A phenylalanine stands out at one end of the binding site on a Crp/Fnr family transcriptional regulator from Gemmiger, offering its aromatic ring to an 81-residue minibinder.

Target: MTQEMDLFVNVYHLKNPELLQKLTDLVQVRRFPRGKVILHSGEQQTQVMLLLEGIVRGYFLDLDGSEHTDCFCIRRGDPAMPPCGLEDPSPINLSTLSDCVMAVLPIPETMQLVQQYPELFNLYSTLMTESMRLHNRIKNTLCNYSAKEKFDWFLQQYPGLIFDINNRYIASFLNMTPETLSRMKSALRRTRSL

Starting binder: SQEKLIELIEKDPDLAFQYAEKLIIEVAGKSTDKTKEEMDSLFKQIKKTYKKFSKLSMKLSKEHIQWLKENGLYGGDDDNN

A model of the two together, with the target as the first chain:
């Protein structure tokens, strides 16, 4: 089974043979090297990008030029896409933090299939709902949690990520200094070294 | 419904997120056994709702960061305070 068929069948649980054939005809599997900006802030989206492998970061610049990490995409089947409508310009930059493999579909043709196939409509709606829940949970965590609580939440939300990427991205995401994050990582290693 | 969402966003952002989530789930749950016209209508409703939610979510994130900076809390460590 190809990576894209495994995504559609085993991750998204799509079953309609006609839909699966149309998706297979549209999809391209693309590789992106580590450190690539795959979508720039203000850029019009043209493709649905669904993660097969790797790590993607969403980020934006504040008025003073400082960078803020908005989100991470780390799981097979996660949309490597900004938190906005498919027809809207991206409010953030997306970049790869590792070599990535993605299933890529053109937006206009995909949107037509969403309107024609209830199964794909339901998947689209589910992914939108999951995006809303994630961003609401991120906001609540950042606004209401202590540094220790944010760190513990991060470990739960993104299993394993703490050791896979540079501290600066995680510190930016959690609104803490890299030194504070480093201290918490060191404490974590001492308690979980076995 | 959209007008109510806009009013709610301004008064209680957390409740606005819950309301937007409920609208999308309700619309998604109605998609089985639909005509093409009904599907088109539901699709437009989901796009409108998500567009408003996304704009609110980005606005609130930026406002929170700005508030942290204005109050000397950006990049702060609660354990050091």

That ring belongs to the target's F121. All structures and binding effects here are computed rather than measured, and may be mistaken. Each design makes replacements in the best binder so far, called the reference, and is compared with it.

## Design 1: S54 and S61

On the binder's second helix, S54 touches target C84 and hydrogen-bonds to the P83 backbone, while S61 has no steady partner. What does S54->I + S61->Y do?

Result: The modelled interaction gets stronger, and this becomes the reference. I54 rests against target P83, C84 and H135. Y61 meets target F60, K139 and L142 and hydrogen-bonds to H68. Both larger side chains probably bury more surface, but their contributions cannot be separated.

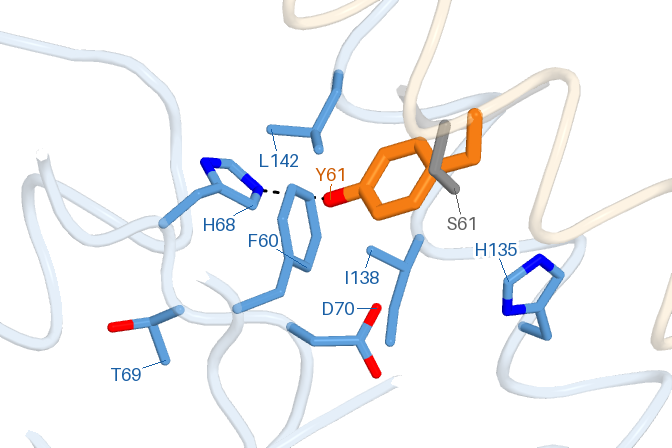
S61->Y, old side chain gray and new orange, with target residues including F60, H68 and L142 in blue. These views use one predicted model apiece and draw its polar contacts as dashes; the description keeps to bonds found in a majority of the models.

## Design 2: K47

Binder K47, on the second helix, forms a salt bridge with target E87. How does K47->L fare?

Result: It outperforms the reference in silico and is kept. L47 only grazes target G85 and Y124, while binder M39 and D40 gain contact with target Q115. The benefit may come from this nearby adjustment.

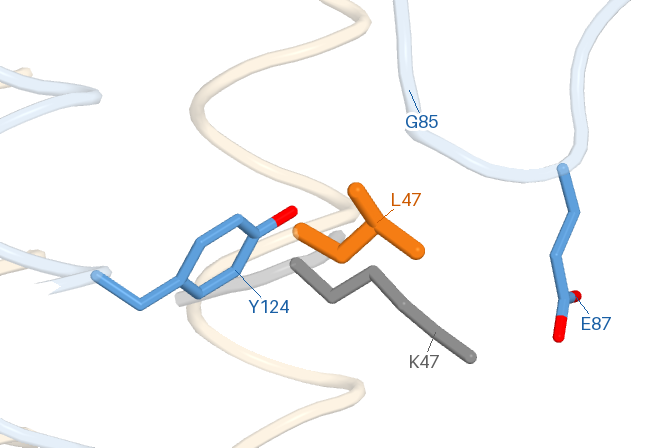
K47->L beside target G85, E87 and Y124.

## Design 3: Y74

Y74, in the binder's tail loop, lies against target N175. What follows from Y74->W?

Result: The modelled interaction holds steady, and the reference stays. W74 also reaches target M176, and binder G75 gains a backbone hydrogen bond to target T177, without evident benefit.

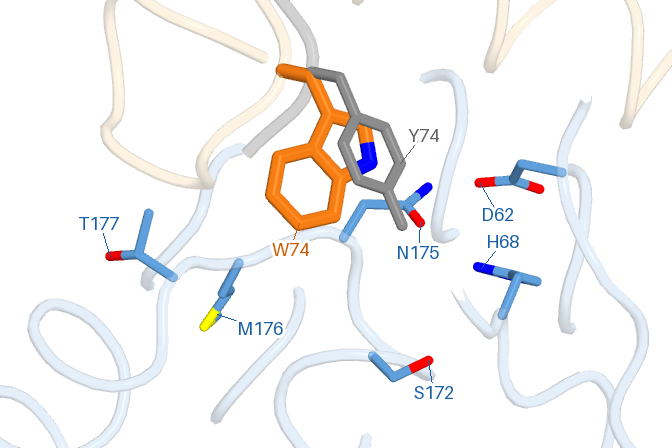
Y74->W near target H68, N175 and M176.

## Design 4: S57

Binder S57, on the second helix, hydrogen-bonds to target H135. What happens with S57->D?

Result: The replacement is predicted to be very harmful and is dropped. D57 merely brushes target H135 and K139. In this pose, it probably trades a hydrogen bond for a poorly paired charge.

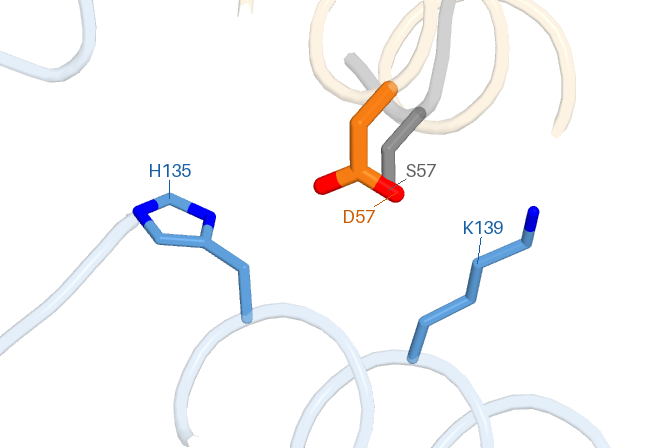
S57->D with target H135 and K139.

## Design 5: D12, A20 and S57

On the binder's first helix, D12 has no steady partner and A20 touches target M132; binder S57 bonds to target H135. What does D12->F + A20->S + S57->D bring?

Result: The modelled interaction gets much stronger, making this the reference. The binder shifts, with F12 against target S125, M128 and M132. S20 touches target F121 and hydrogen-bonds to N122, while D57 forms a salt bridge with target K139.

An aromatic ring plausibly suits the methionine patch, and the new pose may give aspartate the partner it lacked in design 4. No single replacement can take the credit.

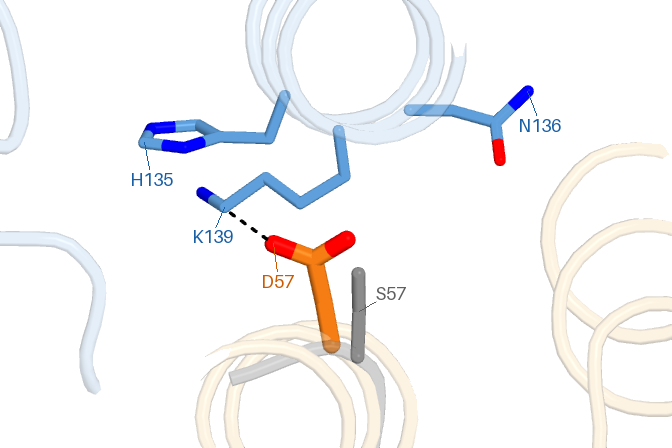
S57->D with target H135, N136 and K139.

## Design 6: F12 and Y74

Binder F12 covers target S125, M128 and M132, while Y74 touches target N175 and hydrogen-bonds to H68. Does F12->Y + Y74->Q matter?

Result: The pair is predicted to be harmless, but is not adopted. Y12 keeps the same partners, suggesting that either ring fits. Q74 loses steady contact, and binder K69 loses its hydrogen bonds to target S66 and H68.

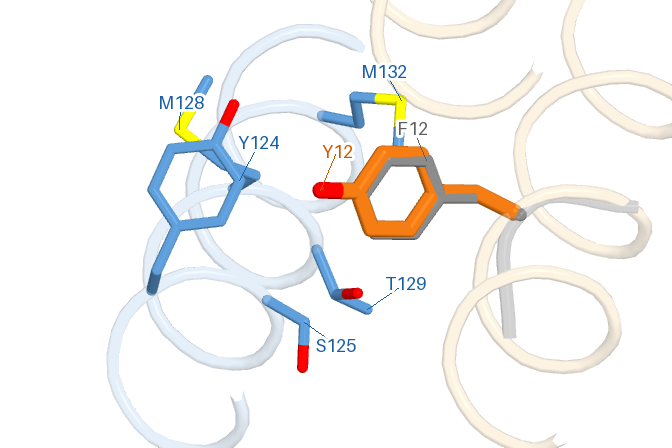
F12->Y beside target S125, M128 and M132.

## Design 7: Q2 and M58

Q2, on the binder's first helix, hydrogen-bonds to target N136; M58, on the second, touches target F60. What comes of Q2->H + M58->H?

Result: This design underperforms badly in silico and is discarded. H2 has no steady partner, while H58 touches target F60 and P91. The pose shifts, pulling binder I9 off target M132 and N136. Either the lost hydrogen bond or the more polar residue at 58 could be responsible.

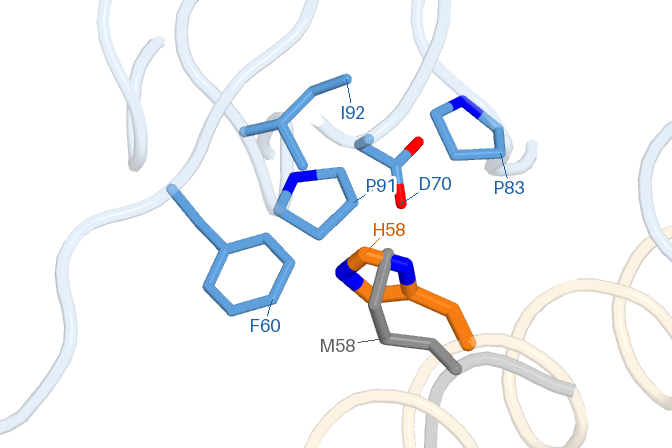
M58->H near target F60, P91 and I92.

## Design 8: Y74

The binder's Y74 lies against target H68 and N175, hydrogen-bonding to the histidine. What is the effect of Y74->N?

Result: It roughly ties the reference in silico and is not kept. N74 has no lasting contact, and binder K69 again loses its hydrogen bonds, so these interactions appear dispensable.

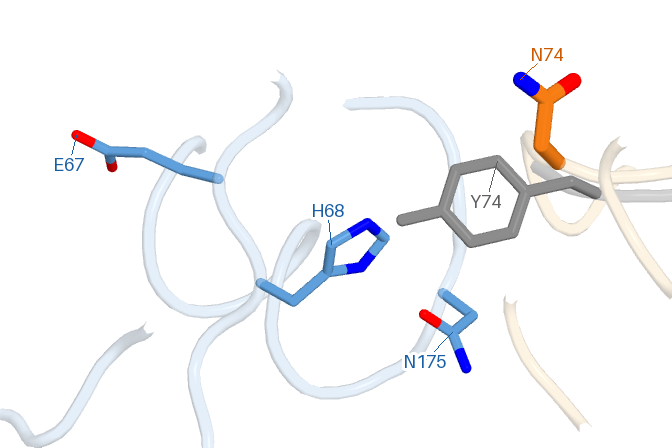
Y74->N with target E67, H68 and N175.

## Design 9: F43

F43, on the binder's second helix, nestles against target M111, Q115 and F121. How does F43->W compare?

Result: The modelled interaction is about as strong, so F43 stays. W43 additionally reaches target V114 and Y124. Phenylalanine may already cover this largely nonpolar patch well enough.

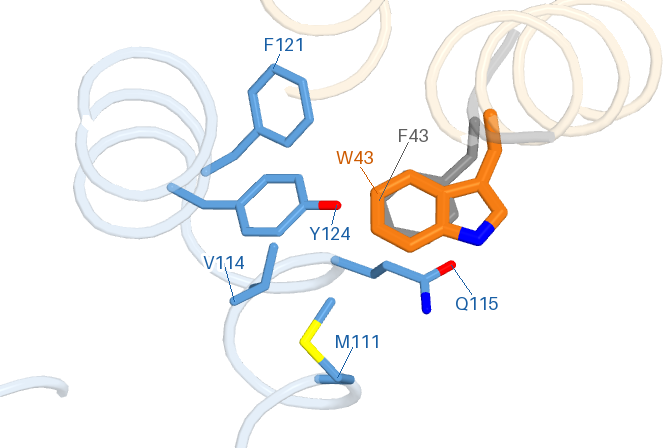
F43->W among target M111, V114, Q115, F121 and Y124.

## Design 10: F43, F53 and K62

Along the binder's second helix, F43 occupies that same patch, F53 touches target M132 and N136, and K62 touches target F60. What about F43->W + F53->W + K62->R?

Result: The combination is predicted to be harmless, leaving the reference in place. W43 repeats its wider contacts, W53 meets target P83, M132 and H135, and R62 stays on target F60. Conserving each side chain's character probably explains the tolerance.

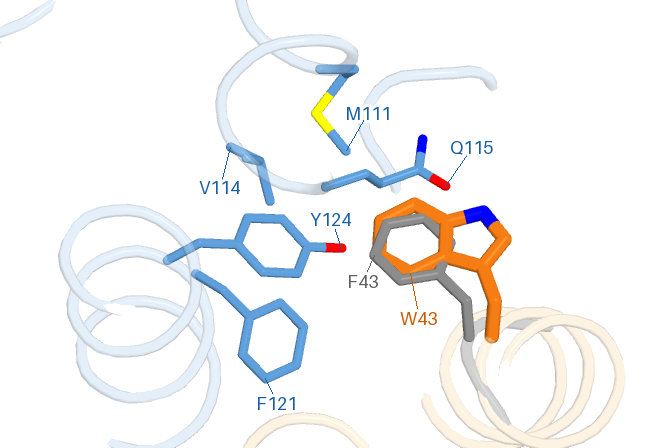
F43->W with target residues including M111, F121 and Y124.

## Design 11: L5 and G76

Binder L5, on the first helix, grazes target N136; G76, in the tail, skims target N175 and T180. What does L5->R + G76->K change?

Result: Performance in silico stays level, and neither is retained. R5 hydrogen-bonds to target N136 and N140, while K76 finds no partner and binder G75 loses its backbone bond to target T177. Gains and losses may cancel.

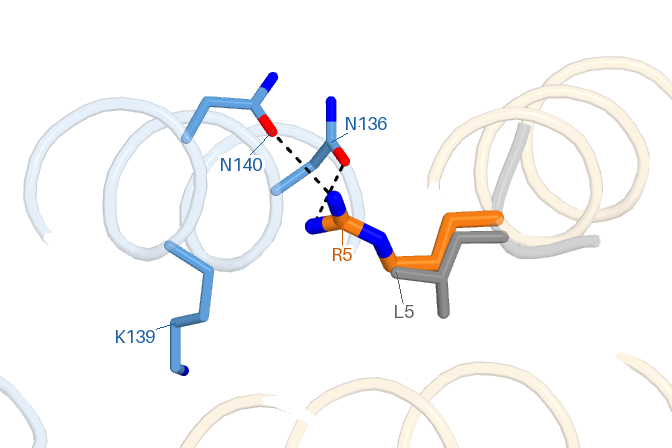
L5->R near target N136, K139 and N140.

## Design 12: G76

Binder G76 has only glancing contact with target N175 and T180. How does G76->Q turn out?

Result: The modelled interaction gets much weaker, so glycine stays. Q76 hardly reaches target N175, and the pose shifts, costing binder I9 and F12 contacts. Since lysine is tolerated here in design 11, glycine does not seem essential, and the local contacts do not explain the shift.

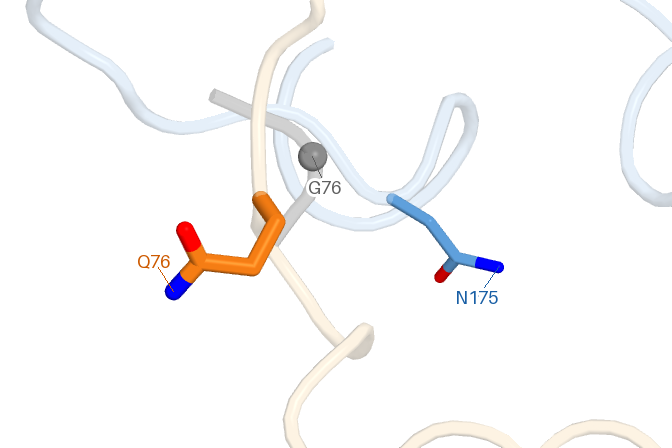
G76->Q beside target N175.

## Design 13: N80

N80, near the end of the binder's tail, brushes target S146 and A147. Does N80->E make a difference?

Result: It is predicted to be harmless, and the reference stands. E80 has no steady partner and probably faces solvent.

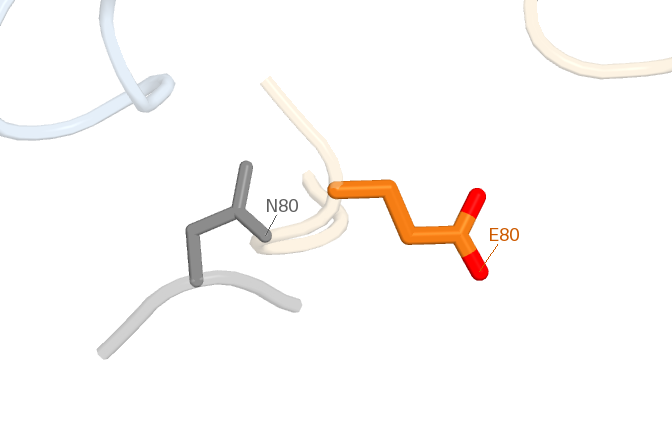
N80->E, with the old binder overlaid on the new pose and no target residue close enough to draw.

## Design 14: Y19, I24 and L47

On the binder's first helix, Y19 touches target F121 and I24 touches target P118; on the second, L47 grazes target Y124. Where does Y19->N + I24->S + L47->N lead?

Result: The design underperforms by a wide margin in silico and is set aside. N19 loses contact, S24 only skims target N122, and N47 hydrogen-bonds to target Y124. Binder A16 also leaves target F121. Lost nonpolar packing is a likely cause, though no replacement is tested alone.

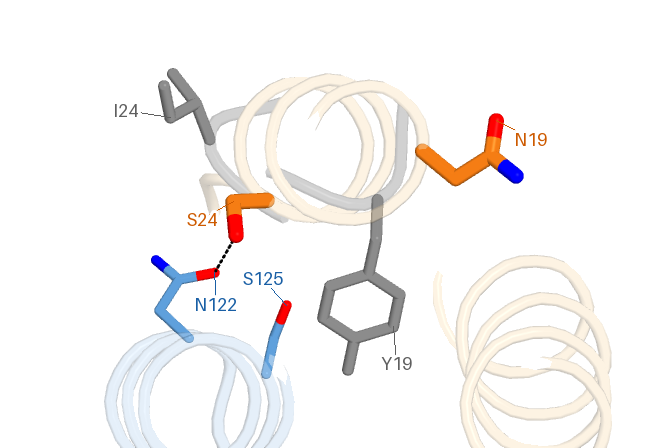
Y19->N + I24->S near target N122 and S125, with the old binder overlaid on the new pose.

## Design 15: D78

D78, in the binder's tail, lightly contacts target A147. What does D78->Q do?

Result: The modelled interaction is essentially unchanged, and D78 remains. Q78 grazes target L142, Y145, A147 and K150, probably too lightly to matter.

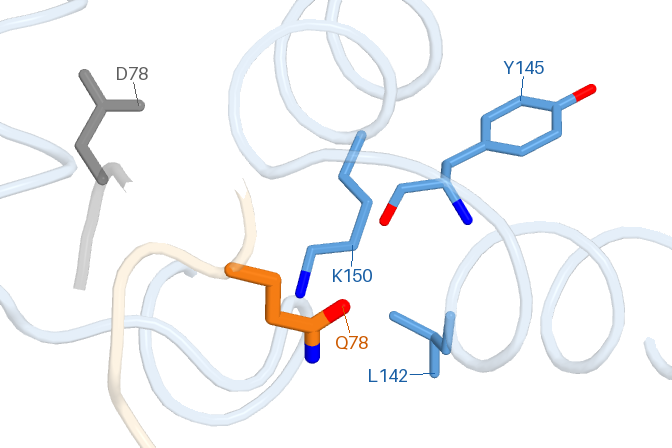
D78->Q near target L142, Y145 and K150, with the old binder overlaid on the new pose.

## What the target favors

Design 5 is the overall best, far outperforming the start in silico with a confidently predicted interface. It carries D12->F + A20->S + K47->L + S54->I + S57->D + S61->Y.

Final binder: SQEKLIELIEKFPDLAFQYSEKLIIEVAGKSTDKTKEEMDSLFKQILKTYKKFIKLDMKLYKEHIQWLKENGLYGGDDDNN

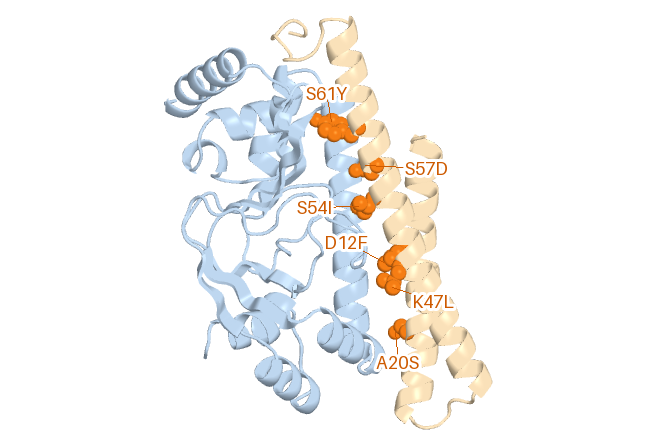
The final complex, with the target pale blue, the binder pale orange and side chains that differ from the start as orange spheres.

The predictions favor nonpolar coverage from both binder helices. Aromatic rings at binder positions 12, 50 and 53 cover the area around target M128 and M132, while rings at 19 and 43 and isoleucine at 24 cover target F121 and P118. Leucine is favored over lysine at binder position 47, as is the pairing of I54 and Y61 over serines, near target P83 and F60.

Polar residues appear to need the appropriate pose: binder D57 pairs with target K139 when F12 and S20 accompany it, but is predicted to be very harmful alone. Larger rings at 43 and 53 and the tail replacements tried offer no computed gain. The predictions argue against small polar residues together at 19, 24 and 47, histidines together at 2 and 58, and glutamine at 76.